The starting design is a 113-residue nanobody that rests against helices and a loop of a DUF7344 domain-containing protein from Halobacteriales.

Target sequence: MGTDRNGADGIPDVLVDTSIDESVFRALSERPRRYALYVLLDRESIETSELADILTGWLYAAGHGMAGLEEHERVRRDLHHVHLPMLVDAGLVECDEAYTVVELSALRVRVLELLQWSRAYERETSRDVRSTTDYRSGEV

Starting nanobody: QVQLQESGGGLVQAGGSLRLSCAASGNIRSLGYMGWYRQAPGKEREFVAAINTRGSADYADSVKGRFTISRDNAKNTVYLQMNSLKPEDTAVYYCASIVGSYWGQGTQVTVSS

Predicted complex (target, then binder):
């Protein structure tokens, strides 16, 4: 009986897929970055100001209705200074020098599939989360 | 609702070429990433090629250099040019809108030795 090849015994062969690396997982660790990617799955390209509007709506959607100017400005600022640079560094998006337009990068299919699964999972989870508001306080 | 219809399959000798087409119809705003998958008898469906709306492509290693994916956004059509075909390329080829999770019915490609 020889040694079985499976992922439980060590570093599995599936982890040699260089289309997914640690920076991709780090990029996915925060909701604003995941939501930006979900918008880009549909749009492939979007102006940063419009992306900020959409993200503000999604981040506050399960709360009591309205993001004000302060919330929008915080999302826009964080998008520009933190989230877009991290997404660019991970190779997931491309931006012009002024960060006025965001484009989805040419993704390997495994990365694209990961993003689609993540979106599908969050759509189901967001239906459950809509019955609680505590995660929204203090997050943005 | 989007419908995808493949065409261009058939029987071809090893070393030959085929061009598959995938026409999209229905309520189309943007197809996004389009791709080709294939399934040989007794095997799982596997990725072949994908292309974004701007024409940037990704390929499975087994077909790189032999297959070319392209698209005509005005016609809502995606193509797979298959050159230097081998018997192991024999499969049913499926077109997909990867993000929308729409699939075609498939077209048979058979490569004889």
């Amino acid at each position: 009986m020889g040694t079985d090849r499976n992922g439980a015994d060590g570093i599995p062969d599936v982890l040699v897929d260089t289309s997914i690396d640690e920076s991709v997982f780090r990029a996915l660790s925060e909701r604003p970055r995941r939501y930006a990617l979900y918008v880009l799955l549909d749009r492939e390209s979007i102006e940063t100001s419009e992306l900020a509007d959409i993200l503000t709506g999604w981040l506050y959607a399960a709360g009591h209705g309205m993001a004000g100017l302060e919330e929008h400005e915080r999302v826009r600022r964080d998008l520009h200074h933190v989230h877009l640079p991290m997404l660019v560094d991970a190779g997931l998006v491309e931006c012009d020098e002024a960060y006025t337009v965001v484009e989805l990068s040419a993704l390997r299919v495994r990365v694209l599939e990961l993003l689609q699964w993540s979106r599908a999972y969050e759509r189901e989870t967001s239906r459950d989360v809509r019955s609680t508001t505590d995660y929204r306080s203090g997050e943005v | 609702q989007v419908q995808l219809q493949e065409s261009g399959g058939g029987l071809v000798q090893a070393g030959g070429s085929l061009r598959l087409s995938c026409a999209a119809s229905g309520n189309i705003r943007s197809l996004g990433y389009m791709g080709w998958y294939r399934q040989a008898p007794g095997k799982e469906r596997e990725f072949v090629a994908a292309i974004n709306t701007r024409g940037s492509a990704d390929y499975a290693d087994s077909v790189k250099g032999r297959f070319t994916i392209s698209r005509d956004n005005a016609k809502n059509t995606v193509y797979l040019q298959m050159n230097s075909l081998k018997p192991e390329d024999t499969a049913v080829y499926y077109c997909a809108s990867i993000v929308g999770s729409y699939w075609g019915q498939g077209t048979q490609v058979t490569v004889s030795s």

Numbering is sequential along each chain, rather than by an antibody scheme. All structures and binding outcomes here are computed, not measured.

In the binder's CDR1, Tyr33 hydrogen-bonds to the backbone of target Ser105 and Leu107. CDR2 meets target Glu44, Leu104 and Arg108, while CDR3 leans on target Leu41 and Leu112. From the framework, Tyr37 hydrogen-bonds to target Glu113 and Phe47 covers target Val109.

Each step edits the reference, meaning the best design so far. Residues belong to the binder unless marked as the target's.

## Step 1: Positions 53 and 101

The edits are threonine 53 to serine and serine 101 to aspartate. Thr53 rests on target Glu44 and hydrogen-bonds to it, while Ser101 grazes target Gln116.

With these applied, predicted binding strengthens greatly, and the variant becomes the reference. Ser53 keeps the hydrogen bond and Asp101 finds no steady partner, so the contacts do not explain the gain.

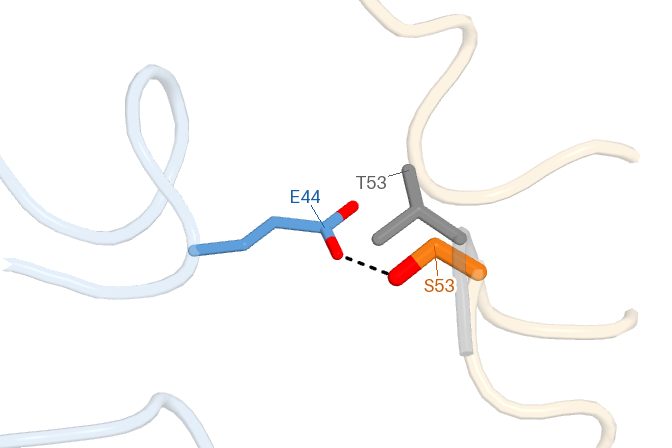
Threonine 53 to serine beside target Glu44, with the old side chain gray, the new one orange and target residues blue. Only one of the repeated predictions is pictured each time, with dashes for its possible hydrogen bonds; the description keeps to bonds found in a majority of the models.

## Step 2: Positions 29, 30 and 98

Arginine 29 goes to tyrosine, serine 30 to arginine and isoleucine 98 to valine. Only Ile98 has a steady contact, against target Leu112.

The combination is expected to weaken binding and is dropped. Tyr29 stays free, Arg30 brushes target Asp42 and Arg43, and Val98 trades its packing for a backbone hydrogen bond to target Gln116. No single cause stands out.

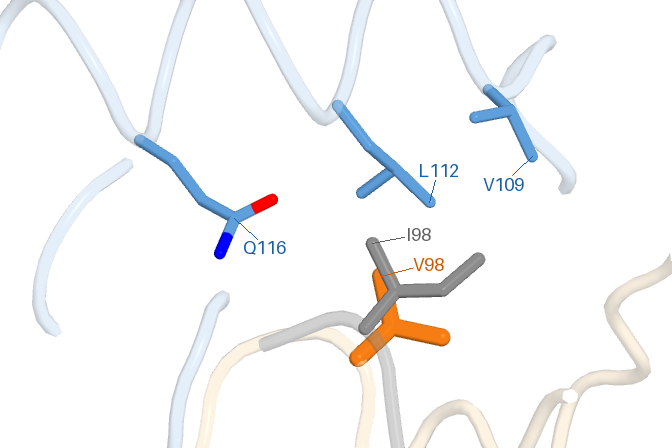
Isoleucine 98 to valine near target Val109, Leu112 and Gln116.

## Step 3: Positions 32, 33 and 58

This step changes glycine 32 to arginine, tyrosine 33 to phenylalanine and aspartate 58 to methionine. Gly32 skims target Glu44, Tyr33 bonds to the target's loop backbone, and Asp58 forms a salt bridge with target Arg108.

The edits severely compromise predicted affinity, and the reference stands. No reliable binding arrangement emerges. Losing the tyrosine hydroxyl or crowding the glycine site could be responsible.

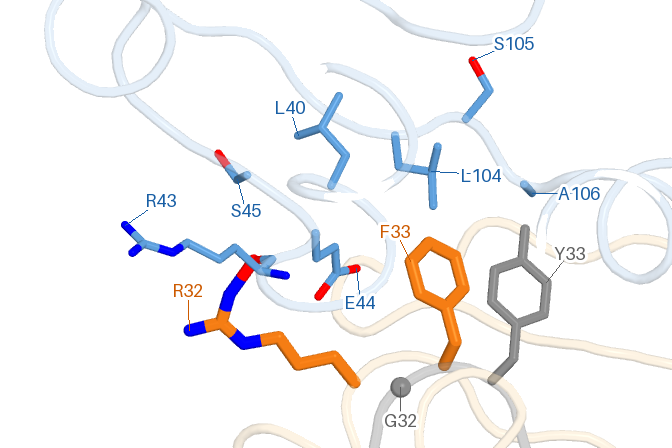
Tyrosine 33 to phenylalanine and glycine 32 to arginine near target Glu44, Leu104 and Ser105.

## Step 4: Positions 52, 53 and 54

Asparagine 52 becomes tyrosine, serine 53 leucine and arginine 54 histidine. Asn52 grazes target Ala106, Ser53 bonds to target Glu44, and Arg54 engages both target Glu103 and the backbone of target Leu104.

In the prediction, this mutant looks like a major setback and is discarded. Its placement is uncertain. Leucine cannot replace a hydroxyl, and histidine is shorter than arginine and usually neutral, so polar anchors are probably lost.

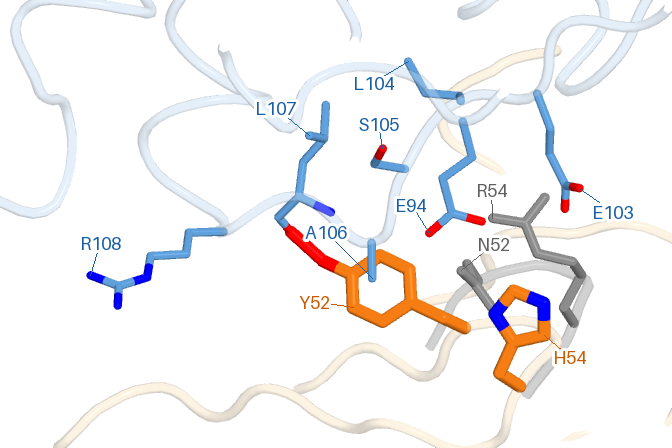
Asparagine 52 to tyrosine and arginine 54 to histidine near target Glu103, Leu104 and Ala106.

## Step 5: Positions 53, 58 and 99

The edits are serine 53 to asparagine, aspartate 58 to tyrosine and valine 99 to glutamine. The old residues touch target Glu44, target Arg108 and, for Val99, target Leu41, Leu112 and Gln116.

When they are applied, modelled contact weakens sharply, so the reference stays. The nanobody has no convincing fit, perhaps because all three side chains grow.

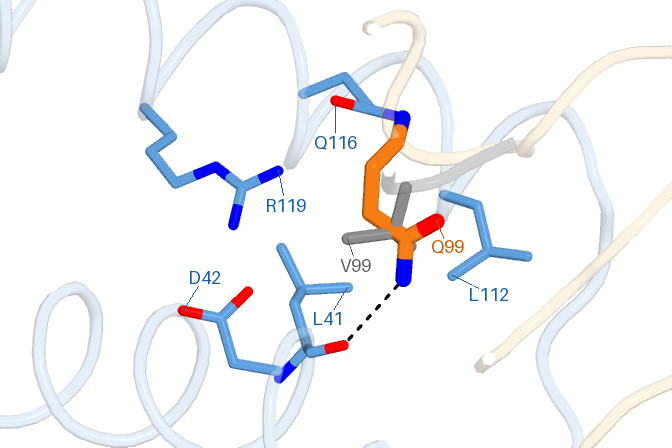
Valine 99 to glutamine near target Leu41, Leu112 and Gln116.

## Step 6: Positions 53, 54 and 56

Serine 53 goes to asparagine, arginine 54 to serine and serine 56 to threonine. Ser53 and Arg54 hold target Glu44 and Glu103 respectively, and Ser56 brushes target Ala106.

This set is expected to weaken binding and is not kept. Asn53 adds contact with target Glu44, and Thr56 settles against target Ala106. Ser54, however, loses both the salt bridge and the bond to target Leu104, which likely outweighs those additions.

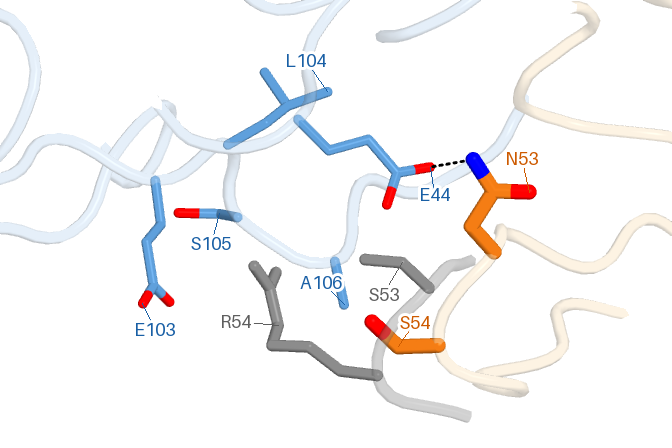
Arginine 54 to serine and serine 53 to asparagine near target Glu44, Glu103 and Leu104.

## Step 7: Positions 53, 56 and 99

Here the edits are serine 53 to alanine, serine 56 to glycine and valine 99 to aspartate. These positions meet target Glu44, Ala106 and the Leu41–Leu112 patch, respectively.

Predicted affinity falls steeply, and the reference is retained. No dependable complex is found. Alanine removes a hydrogen-bonding group, and aspartate may be unwelcome among leucines and near target Asp42.

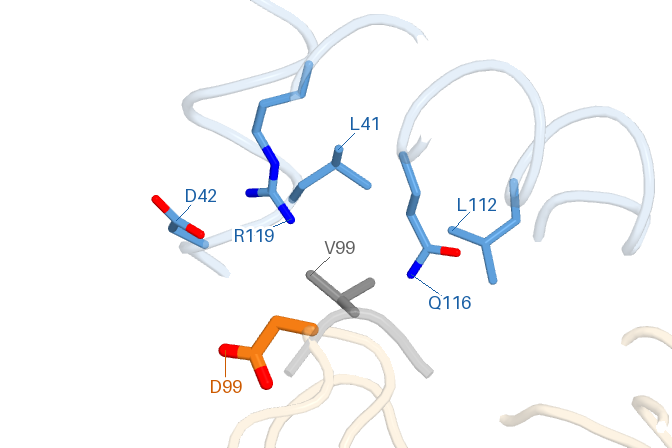
Valine 99 to aspartate near target Leu41, Asp42 and Leu112.

## Step 8: Positions 53, 58 and 99

Serine 53 returns to threonine, with aspartate 58 to serine and valine 99 to serine. Ser53 bonds to target Glu44, Asp58 pairs with target Arg108, and Val99 lies against target Leu41 and Leu112.

As modelled, this mutant looks like an improvement, and it becomes the reference. The nanobody shifts. Thr53 grips target Glu44 more fully, and Ser58 gives up the salt bridge for a bond to the backbone of target Leu107. Ser99 still touches target Leu41 and hydrogen-bonds to target Asp42 and, through its backbone, target Arg123.

Gly32 and Tyr33 now pair backbone to backbone with target Asp42 and Leu41, while bonds to target Ser105 and Glu113 disappear. Small hydroxyl side chains may permit this new seating, though no edit is tested alone.

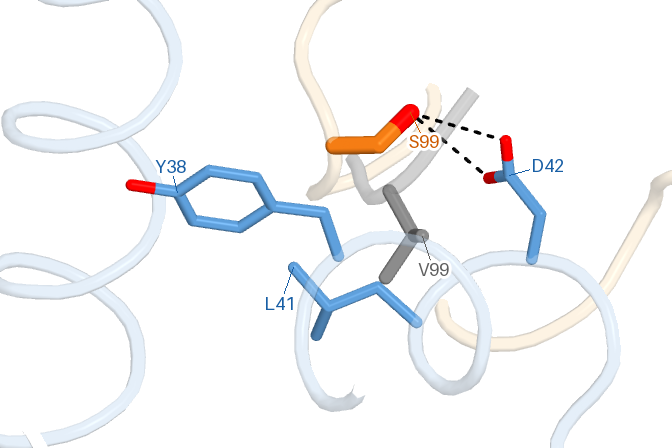
Valine 99 to serine near target Tyr38, Leu41 and Asp42, with the old binder laid onto the new pose.

## Step 9: Positions 53 and 56

The edits are threonine 53 to arginine and serine 56 to tryptophan. Thr53 bonds to target Glu44, and Ser56 just reaches target Ala106.

With both applied, contact with the target should weaken, and neither is kept. Trp56 lies against target Ala106. Arg53 stays on target Glu44 but loses a hydrogen bond and forms no salt bridge, suggesting that opposite charge alone is insufficient here.

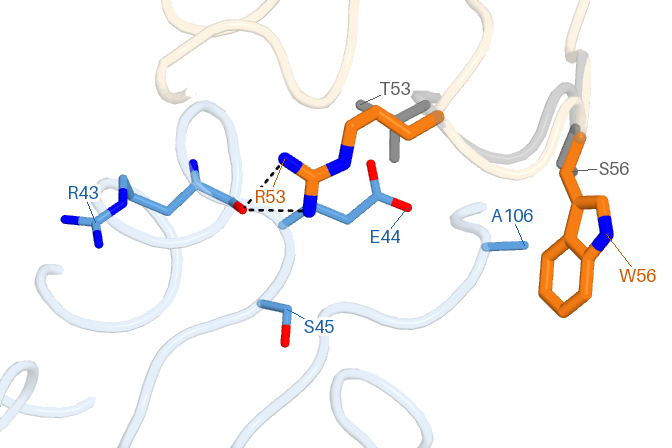
Threonine 53 to arginine and serine 56 to tryptophan near target Glu44 and Ala106.

## Step 10: Positions 29, 98 and 99

Arginine 29 becomes tyrosine, isoleucine 98 valine and serine 99 threonine. Arg29 pairs with target Glu50 but lies near the like-charged target Arg43. Ile98 covers target Leu41 and Leu112, and Ser99 bonds to target Asp42.

The edits are expected to leave binding about as it is, so the reference holds. Tyr29 has no steady partner, Val98 preserves the isoleucine's contacts, and Thr99 loses the bond to target Asp42. Gains and losses may cancel.

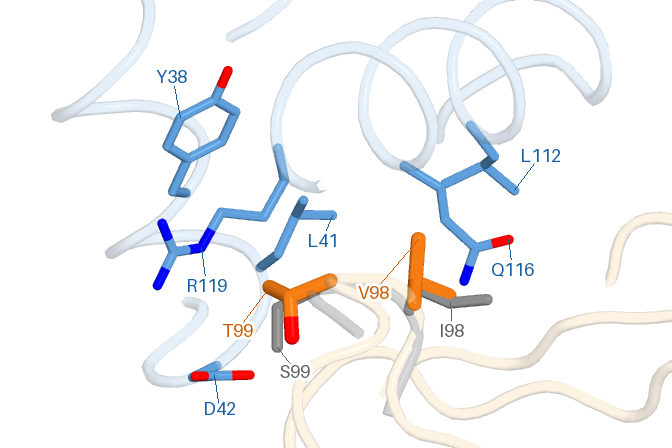
Serine 99 to threonine and isoleucine 98 to valine near target Leu41, Asp42 and Leu112.

## Step 11: Positions 29 and 99

Arginine 29 to tyrosine and serine 99 to threonine recur, with Ile98 retained. Arg29 sits near target Arg43 and Glu50, and Ser99 against target Leu41 and Asp42.

The pair compromises predicted affinity and is set aside. Tyr29 now bonds to target Arg43, but Thr99 again misses target Asp42, a plausible cost. Comparison with step 10 suggests that Val98 helps in this background.

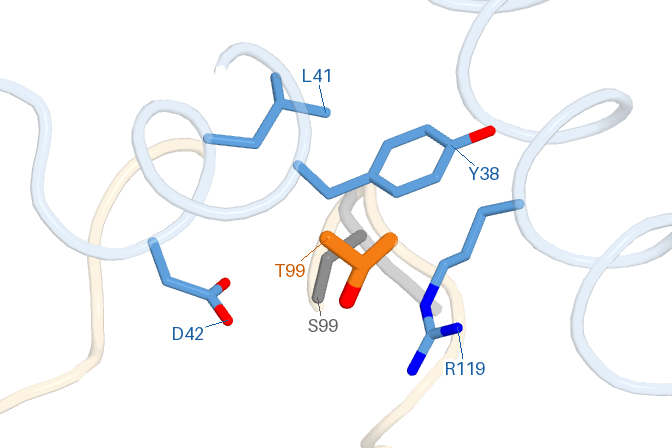
Serine 99 to threonine near target Leu41 and Asp42.

## Step 12: Positions 97 and 102

The edits are serine 97 to arginine and tyrosine 102 to lysine. Both old residues lightly touch target Asp42, and Ser97 also grazes target Gln116.

Computationally, this mutant looks far worse, leaving the reference unchanged. It cannot be placed with confidence. Despite the nearby acid, long cationic side chains may crowd the interface or distort CDR3.

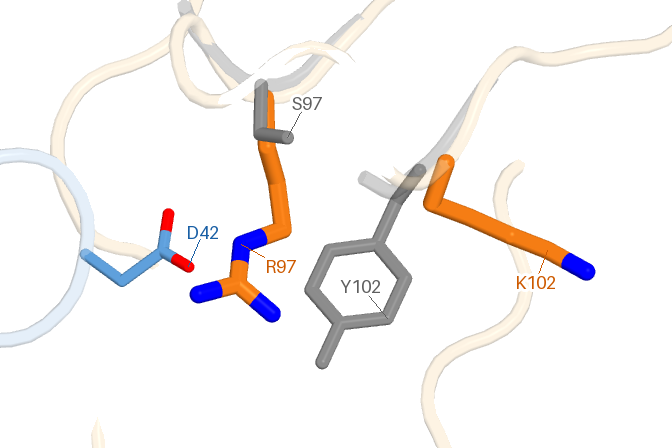
Serine 97 to arginine and tyrosine 102 to lysine near target Asp42, with the variant laid onto the earlier pose.

## Step 13: Positions 52, 99 and 102

Asparagine 52 goes to tyrosine, serine 99 to isoleucine and tyrosine 102 to histidine. Asn52 rests on target Glu44, Ser99 bonds to target Asp42, and Tyr102 brushes that same aspartate.

When these are applied, contact should weaken greatly, and the variant is dropped. No trustworthy arrangement results. Ile99 lacks a hydroxyl, and Tyr52, also present in step 4, may be too bulky.

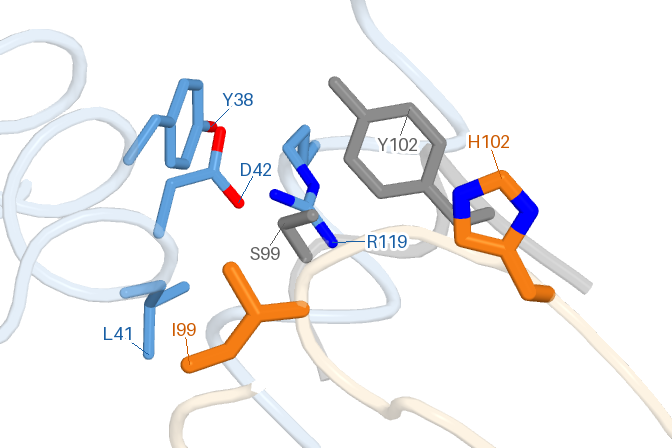
Serine 99 to isoleucine and tyrosine 102 to histidine near target Leu41 and Asp42.

## Step 14: Positions 28, 29 and 98

The edits are isoleucine 28 to threonine, arginine 29 to tyrosine and isoleucine 98 to valine. Ile28 has no steady partner, Arg29 lies by target Arg43 and Glu50, and Ile98 touches target Leu41, Leu112 and Gln116.

The combination is expected to improve binding and becomes the reference. Thr28 remains free, Tyr29 grazes target Arg43, and Val98 keeps the old contacts. Relief of charge repulsion may contribute. The advantage over step 10 could come from retaining Ser99 or adding Thr28.

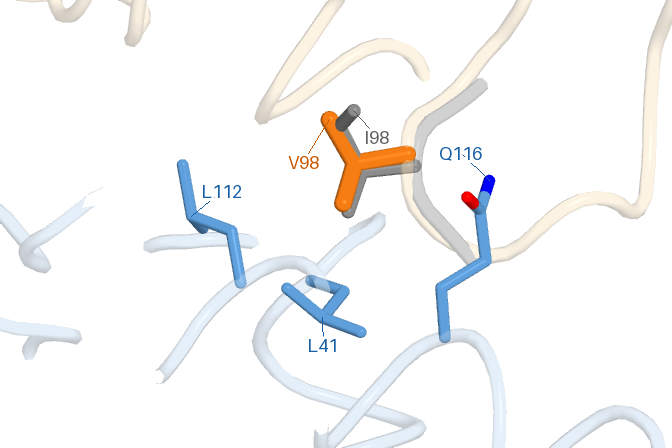
Isoleucine 98 to valine near target Leu41, Leu112 and Gln116.

## Step 15: Positions 54, 97 and 101

Arginine 54 becomes proline, serine 97 glycine and aspartate 101 glutamate. Arg54 forms salt bridges with target Glu44 and Glu103, and Ser97 skims target Asp42 and Gln116. Asp101, although near target Asp42, now pairs with target Arg119 and Arg123.

The edits badly compromise predicted affinity and are not kept. No credible complex emerges. Proline removes the arginine's charge and constrains the loop, a likely but unisolated cause.

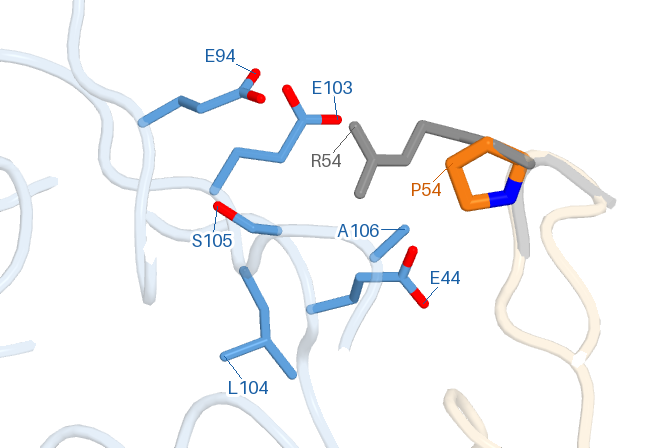
Arginine 54 to proline near target Glu44, Glu103 and Leu104, with the variant laid onto the earlier pose.

## What the target favors

The best design comes from step 14 and differs from the start by Thr28, Tyr29, Ser58, Val98, Ser99 and Asp101. Its interface is modelled with confidence, and its predicted binding is far better than the starting design's.

Final nanobody: QVQLQESGGGLVQAGGSLRLSCAASGNTYSLGYMGWYRQAPGKEREFVAAINTRGSASYADSVKGRFTISRDNAKNTVYLQMNSLKPEDTAVYYCASVSGDYWGQGTQVTVSS

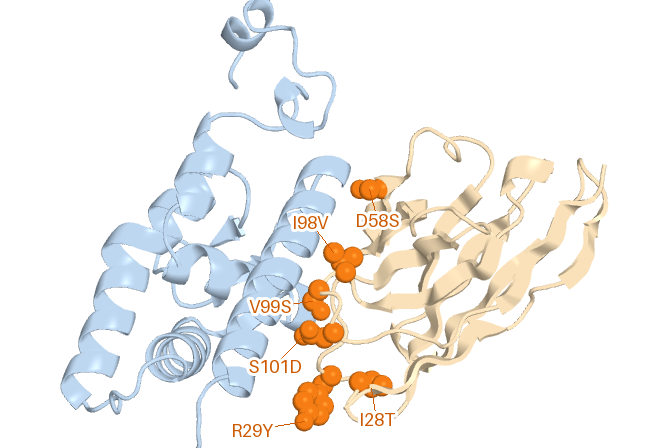
The final complex, with the target pale blue, the binder pale orange and side chains that differ from the start as orange spheres.

The predictions favor a hydrophobic center, with Tyr33 and a branched aliphatic residue at 98 covering target Leu41 and Leu112. Gly32 and Tyr33 add backbone pairing, while framework Tyr37 and Phe47 meet target Gln116 and Val109.

Around this center, they favor small hydroxyl side chains: Thr53 for target Glu44, Ser58 for the backbone of target Leu107, and Ser99 for target Asp42. Complementary charges flank the site, with Arg54 facing target Glu44 and Glu103, and Asp101 facing target Arg119 and Arg123.

Although the edits come in groups, the predictions argue against replacing Arg54, putting bulky residues at 32, 52, 53 or 58, adding positive charges at 97 and 102, or exchanging Ser99 for anything larger.